The binder covers a mixed surface on an HxlR-family transcriptional regulator from Actinomycetes: helices bearing arginine and lysine, neighbouring strands, and a loop rich in valine and proline.

Target sequence: MNIRKRSGREQNPQSHPPQSDGHRSQSGQSLHGDVYSRDCPCRELLDVISGRWSVLLIESLQAGPMRFGELQRRMEGISAKVLTANLRRLECAGLISRQVFAEVPVRVEYSLTPEGLSAVEPLRGLRVWAESHYDQALALTAGSAR

Starting binder, 87 residues: GKEEAIETAKELLEAVKERNADESFDLFEVVRKYLKSEGMDEELEDAEDIIHLLALGIFDDDYEYLEPFYDSMEYFVEELIEELESQ

Predicted complex (target, then binder):
Amino acid sequence: MNIRKRSGREQNPQSHPPQSDGHRSQSGQSLHGDVYSRDCPCRELLDVISGRWSVLLIESLQAGPMRFGELQRRMEGISAKVLTANLRRLECAGLISRQVFAEVPVRVEYSLTPEGLSAVEPLRGLRVWAESHYDQALALTAGSAR
Amino acid sequence: GKEEAIETAKELLEAVKERNADESFDLFEVVRKYLKSEGMDEELEDAEDIIHLLALGIFDDDYEYLEPFYDSMEYFVEELIEELESQ
């Protein structure tokens, strides 16, 4: 399967030589999505950023780069497997970047991209709303824990 | 306790030598919790990066490039066992 390295599909601008201003419209104007359309790629982006841990990861990274273990410790209860999957998903969506330092031993850091940084304020509103509805959250976890 | 942690670390070492990823992840989590309870977070930081990179390589089906990471984890676990046994 040939997946383009500039995911976040379709449409980004312009990095190109002659022709291949690859995925852009001919005018260079950004397209606007409609999440109520069945095939809107914005639904995939919403799925990624609304993931269980995505809000916490994006908020954690707004203060600067963090190592994998720091992220795991900050997010109590997350397993390394789940954290890895969530970091991979956010990276594939272009919201965070990974830097591997070829040291001995190896070191890994994650940072927000400019796109990830732009999501901080919308997601903060969601987190604050969830925290202010604690009784509703308790009801959900009590039902799930059974 | 310490004796149980040493036994789990020896099991982890064998799982790493066998390149058994699922068992290595599960056993590493047990060892990690013990070491955190002992305040050994700094010793763990590099091992946490190694286990994370193993998981990424497996997601990407890039098994040939996992050997240095398994080797690094093997070294970490050997040093840990010696440390715990010397106390």

The binder's third helix lies across this surface, reaching from target R67 and R73 to R88 and passing the loop at P105 and V106. Every structure and binding effect here, however plausible, is a computed prediction rather than a measurement. Each step edits the current lead, the best design so far.

## Step 1: H52Q

Problem: Binder H52, in the third helix, rests against target F68, T84 and Y110, hydrogen bonding to the last two. Could you say whether H52Q is favourable for binding?

Solution: It is predicted to be unfavourable, and is dropped. No reliable bound arrangement emerges; glutamine probably cannot reproduce the ring's fit.

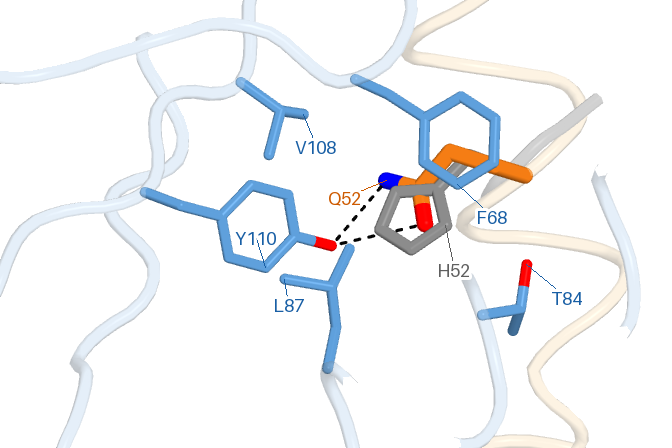
H52Q, with the old side chain gray, the new one orange, and target residues including F68, T84 and Y110 blue. Each close-up shows one of several predicted models, with close polar atoms joined by dashes; the text follows the consensus of the predictions, so the two can differ.

## Step 2: E48K and D49Q

Problem: Binder E48 forms a salt bridge with target R73, while binder D49 pairs with R67 and hydrogen bonds to the V108 backbone. Would E48K with D49Q bind more weakly or more strongly?

Solution: More weakly, the prediction says, and the binder's placement is uncertain. Removing negative charge beside arginines is the likely cost, though neither edit is isolated.

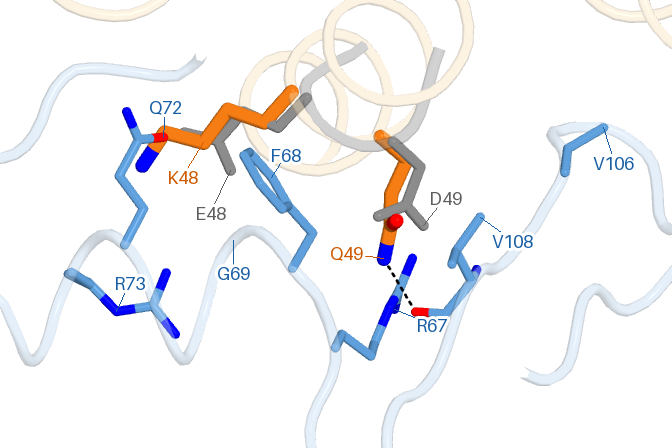
E48K and D49Q near target R67, R73 and V108.

## Step 3: D49W and L56K

Problem: Binder D49 also touches target R107, and binder L56 lies against T84, R88 and R98. True or false: D49W with L56K binds less tightly than the current lead.

Solution: True, as modelled, with no dependable complex. Tryptophan may crowd the aspartate's site, and lysine may repel the arginines.

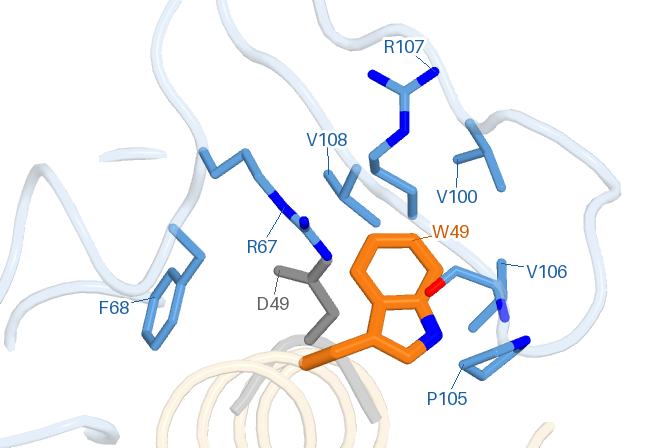
D49W, laid onto the earlier design's pose, near target R67, R107 and V108.

## Step 4: H52W

Problem: H52W sets a larger ring where histidine meets target F68, T84 and Y110. If this were the only difference, would binding remain the same?

Solution: No, it is expected to decrease. The new contacts are uncertain, but an aromatic ring alone seems insufficient.

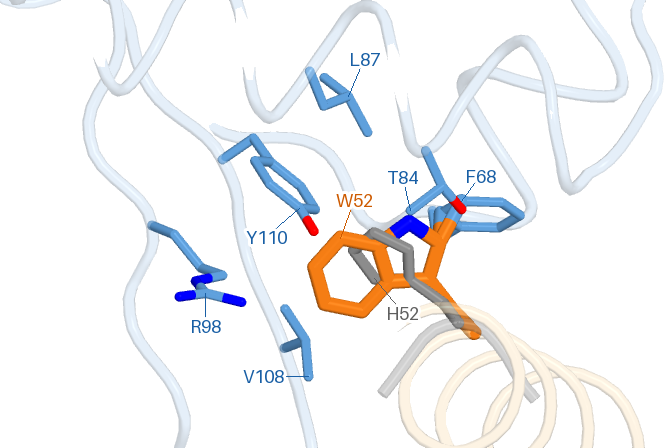
H52W among target F68, T84 and Y110.

## Step 5: H52Y

Problem: H52Y offers a ring and a hydroxyl where histidine hydrogen bonds to target T84 and Y110. Is that a favourable edit?

Solution: No, it is computed to be unfavourable, without a trustworthy placement, so the starting design still leads. Histidine's compact shape and nitrogen positions probably matter together.

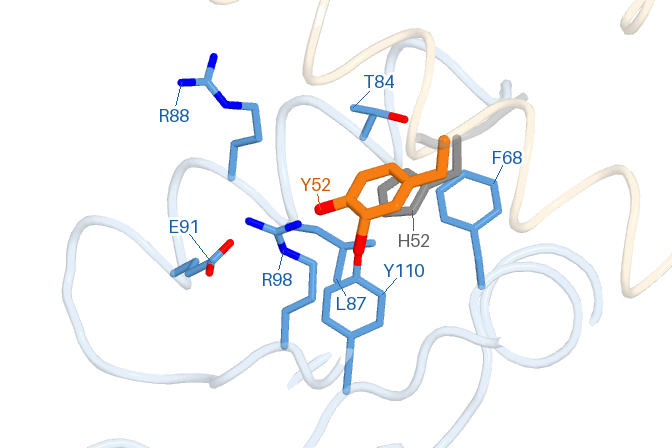
H52Y beside target F68, T84 and Y110.

## Step 6: I50Y

Problem: Binder I50, in the third helix, only grazes target V106. Would I50Y bind more weakly or more strongly?

Solution: Far more strongly, by prediction, and it becomes the current lead. Tyrosine lies against target P105 and V106 and hydrogen bonds to the V106 backbone, probably securing the loop. Elsewhere, binder F59, F69 and S72 gain contact with target K81, V100 and V104, respectively.

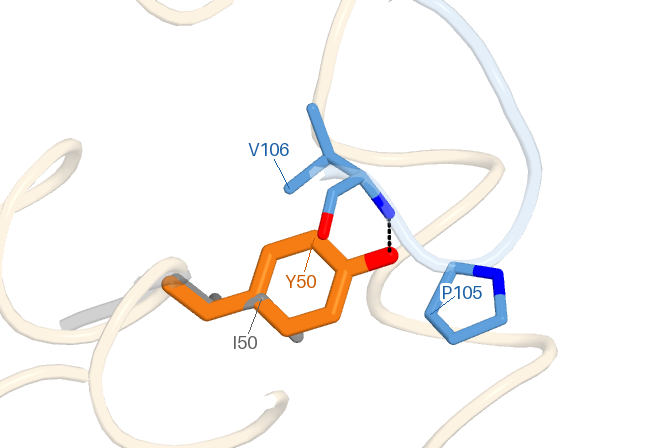
I50Y beside target P105 and V106.

## Step 7: E45D and F59D

Problem: Binder E45 touches target R67 and pairs with R73, close to E70; binder F59 meets K81, T84 and R88. True or false: E45D with F59D binds less tightly.

Solution: True, and the predicted loss is large, with no convincing complex. The shorter acid at 45 may reach poorly, while aspartate at 59 gives up a nonpolar surface; either could be responsible.

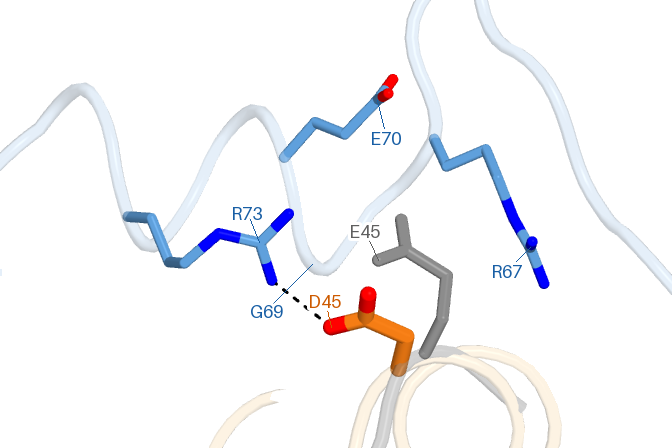
E45D near target R67, E70 and R73.

## Step 8: D46K, L56R and Y65Q

Problem: Binder D46 pairs with target R67 and touches P105, and binder L56 meets T84, R88 and R98. Y65, in the binder's fourth helix, brushes target R98 and V100. With D46K, L56R and Y65Q, would binding remain the same?

Solution: No, modelled binding decreases. Binder K46 loses the salt bridge, and Q65 only skims target R98. Binder R56 gains a bridge to target E91 but sits near R88 and R98, so the charge changes may be a net cost.

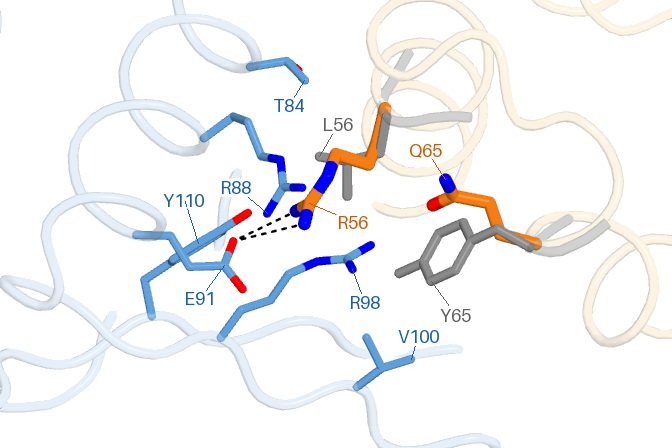
L56R and Y65Q near target R88, E91 and R98.

## Step 9: Y50W

Problem: Binder Y50 holds target P105 and V106 through packing and a backbone hydrogen bond. Would you call Y50W favourable?

Solution: No, it is predicted to be strongly unfavourable, and the binder cannot be placed reliably. Tryptophan probably has an unsuitable shape for presenting its hydrogen bond donor to the loop.

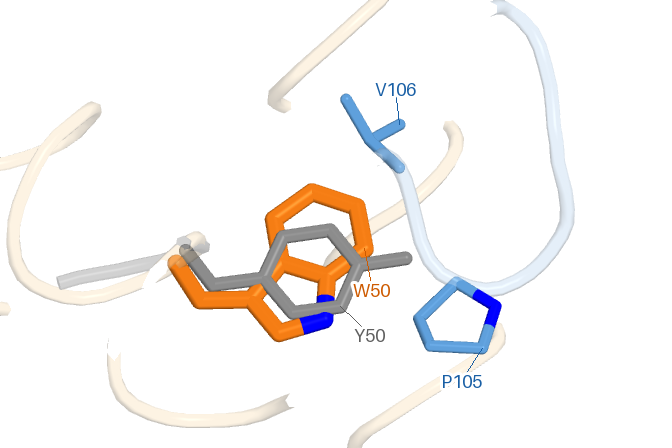
Y50W beside target P105 and V106.

## Step 10: L44Y

Problem: Binder L44, in the third helix, has only glancing contact with target R73. Would L44Y weaken binding or strengthen it?

Solution: It weakens computed binding. Tyrosine still only grazes R73; binder D49 gains packing against target R67, while binder S72 loses target V104. These shifts do not clearly explain the result.

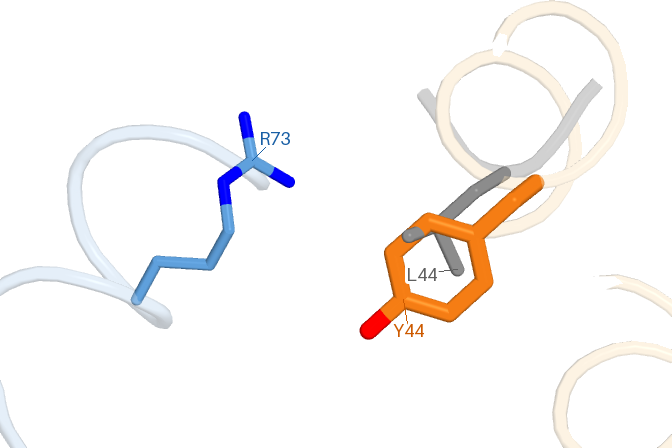
L44Y near target R73.

## Step 11: Y50V

Problem: Y50V replaces the ring lying against target P105 and V106 with a small, branched side chain. True or false: this variant binds less tightly.

Solution: True, by a large predicted margin. Valine scarcely reaches V106, and the contacts gained in step 6 disappear, suggesting that tyrosine supports the wider interface.

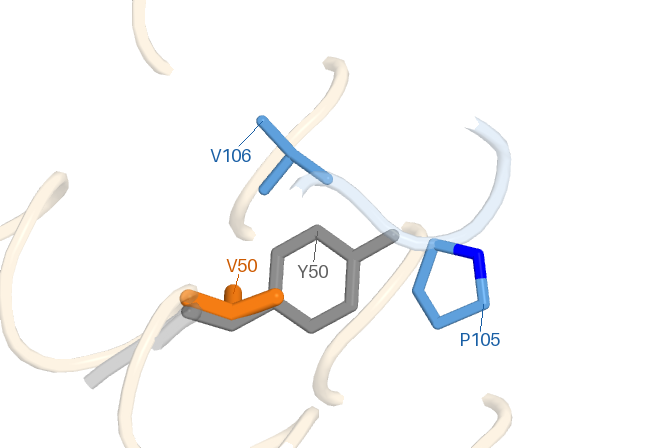
Y50V beside target P105 and V106.

## Step 12: L44F, D46Y and L53Y

Problem: Binder L44 brushes target R73, binder D46 meets R67 and P105, and binder L53 nestles against V106 and V108. With L44F, D46Y and L53Y, would binding stay the same?

Solution: No, it is expected to fall sharply, and no clear arrangement emerges. Tyrosine at 53 may crowd the valines, but the edits cannot be separated.

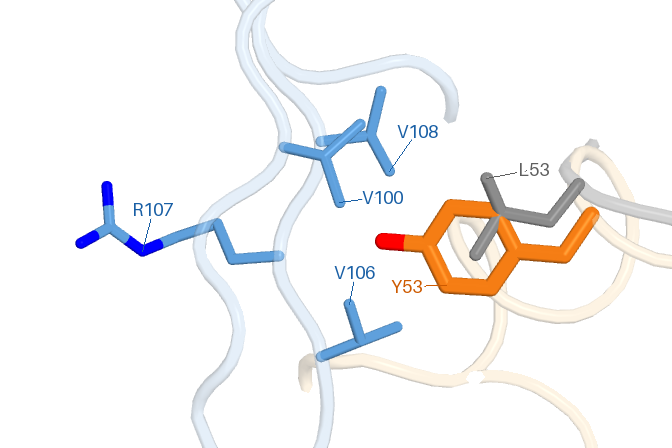
L53Y, laid onto the earlier design's pose, near target V106 and V108.

## Step 13: D60E and Y75E

Problem: Binder D60 forms a salt bridge with target R88, and Y75, in the binder's fourth helix, touches target V104. Are D60E and Y75E together favourable?

Solution: Yes, predicted binding improves, and both join Y50 in the current lead. Binder E60 lies along R88, E75 keeps the V104 contact, and F76 gains target P105. Binder F25, L56 and F59 lose contact with target K81, R88 and T84, respectively. Longer reach at 60 or added negative charge may help, but neither edit can claim the gain alone.

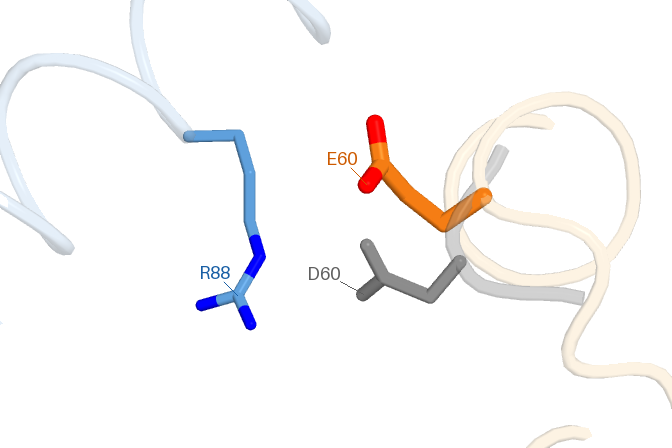
D60E beside target R88.

## Step 14: D46S, A47L and F59V

Problem: Binder D46 meets target R67 and P105, A47 has no steady partner, and F59 touches target K81. Would D46S, A47L and F59V together bind more weakly or more strongly?

Solution: More strongly, as modelled, and all three are carried forward. Binder S46 keeps P105 without the R67 bridge, L47 still lacks a partner, and V59 meets target K81 and A85. Binder F25 regains K81, and binder R32 hydrogen bonds to target Q72. Smaller interface side chains may let the binder settle better, though individual contributions are unknown.

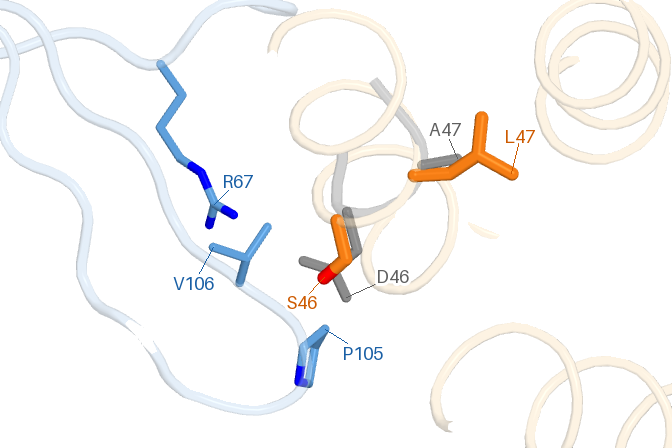
D46S and A47L near target R67, P105 and V106.

## Step 15: E48N and D49F

Problem: Binder E48 meets target G69 and R73, while binder D49 engages R67, R107 and V108. True or false: E48N with D49F binds less tightly.

Solution: True; computed binding is far weaker and the placement doubtful. As in step 2, losing both acids probably deprives the arginines of useful partners.

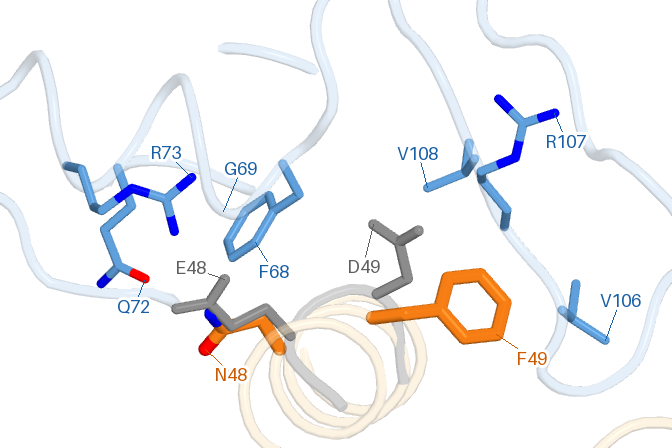
E48N and D49F near target G69, R73 and V108.

## Step 16: I51V

Problem: Binder I51, in the third helix, lightly brushes target A80. If I51V were the only difference, would binding remain the same?

Solution: Yes, predicted binding is about the same, and the current lead keeps isoleucine. Valine also just brushes A80, so the missing carbon apparently contributes little.

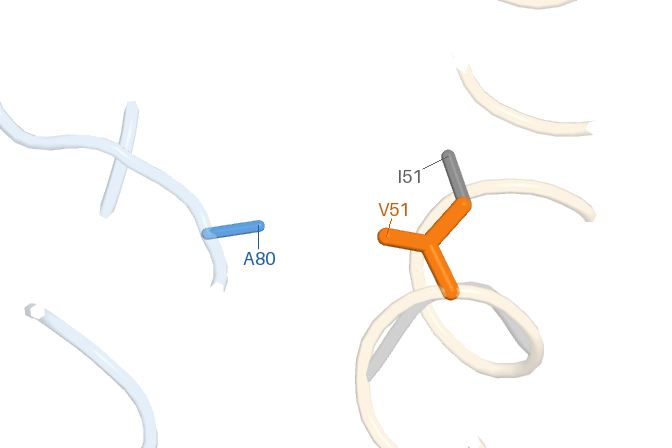
I51V near target A80.

## Step 17: D49Y

Problem: Binder D49 pairs with target R67 and accepts a hydrogen bond from the V108 backbone. Could you say whether D49Y alone is favourable?

Solution: It is predicted to be highly unfavourable, with no reliable complex, and is dropped. This isolated edit suggests that the site needs a small acid, consistent with the earlier glutamine, tryptophan and phenylalanine variants.

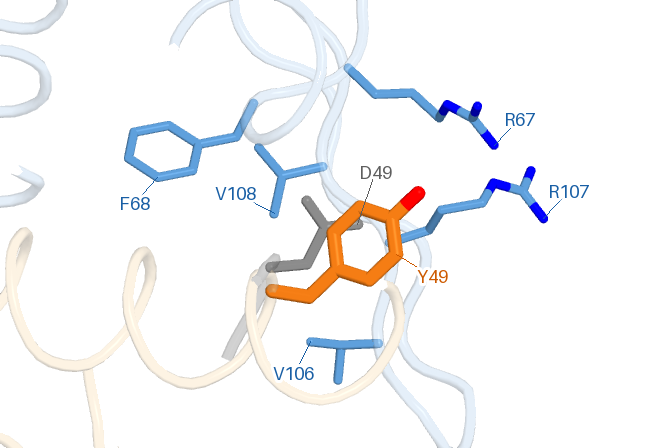
D49Y near target R67, R107 and V108.

## What this target wants

The best design is the lead from step 14, carrying D46S, A47L, I50Y, F59V, D60E and Y75E. It is predicted to bind far better than the start, with a confidently modelled interface.

Final binder: GKEEAIETAKELLEAVKERNADESFDLFEVVRKYLKSEGMDEELESLEDYIHLLALGIVEDDYEYLEPFYDSMEEFVEELIEELESQ

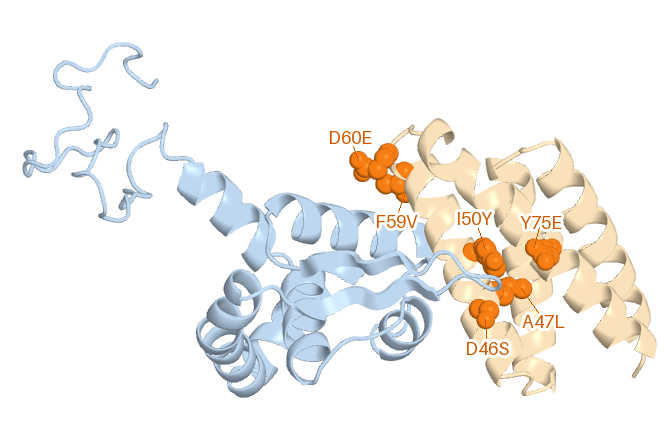
The final complex, with the target pale blue, the binder pale orange, and side chains that differ from the start as orange spheres.

The predictions favor a binder helix with aspartate at 49 for target R67 and the V108 backbone, tyrosine at 50 for the P105 and V106 loop, and histidine at 52 for F68, T84 and Y110. Each combines packing with hydrogen bonding, and single edits support each choice.

Less certainly, because the evidence comes from combined edits, they favor glutamates at binder 45, 48 and 60 facing target arginines, leucines at 53 and 56, and a nonpolar residue such as valine at 59. Binder position 46 can give up its salt bridge, at least as serine alongside its companion edits.

The predictions argue against positive charges beside the target's arginines, bulky aromatic replacements at binder 49 or 52, and exchanging Y50 for either a smaller aliphatic side chain or tryptophan.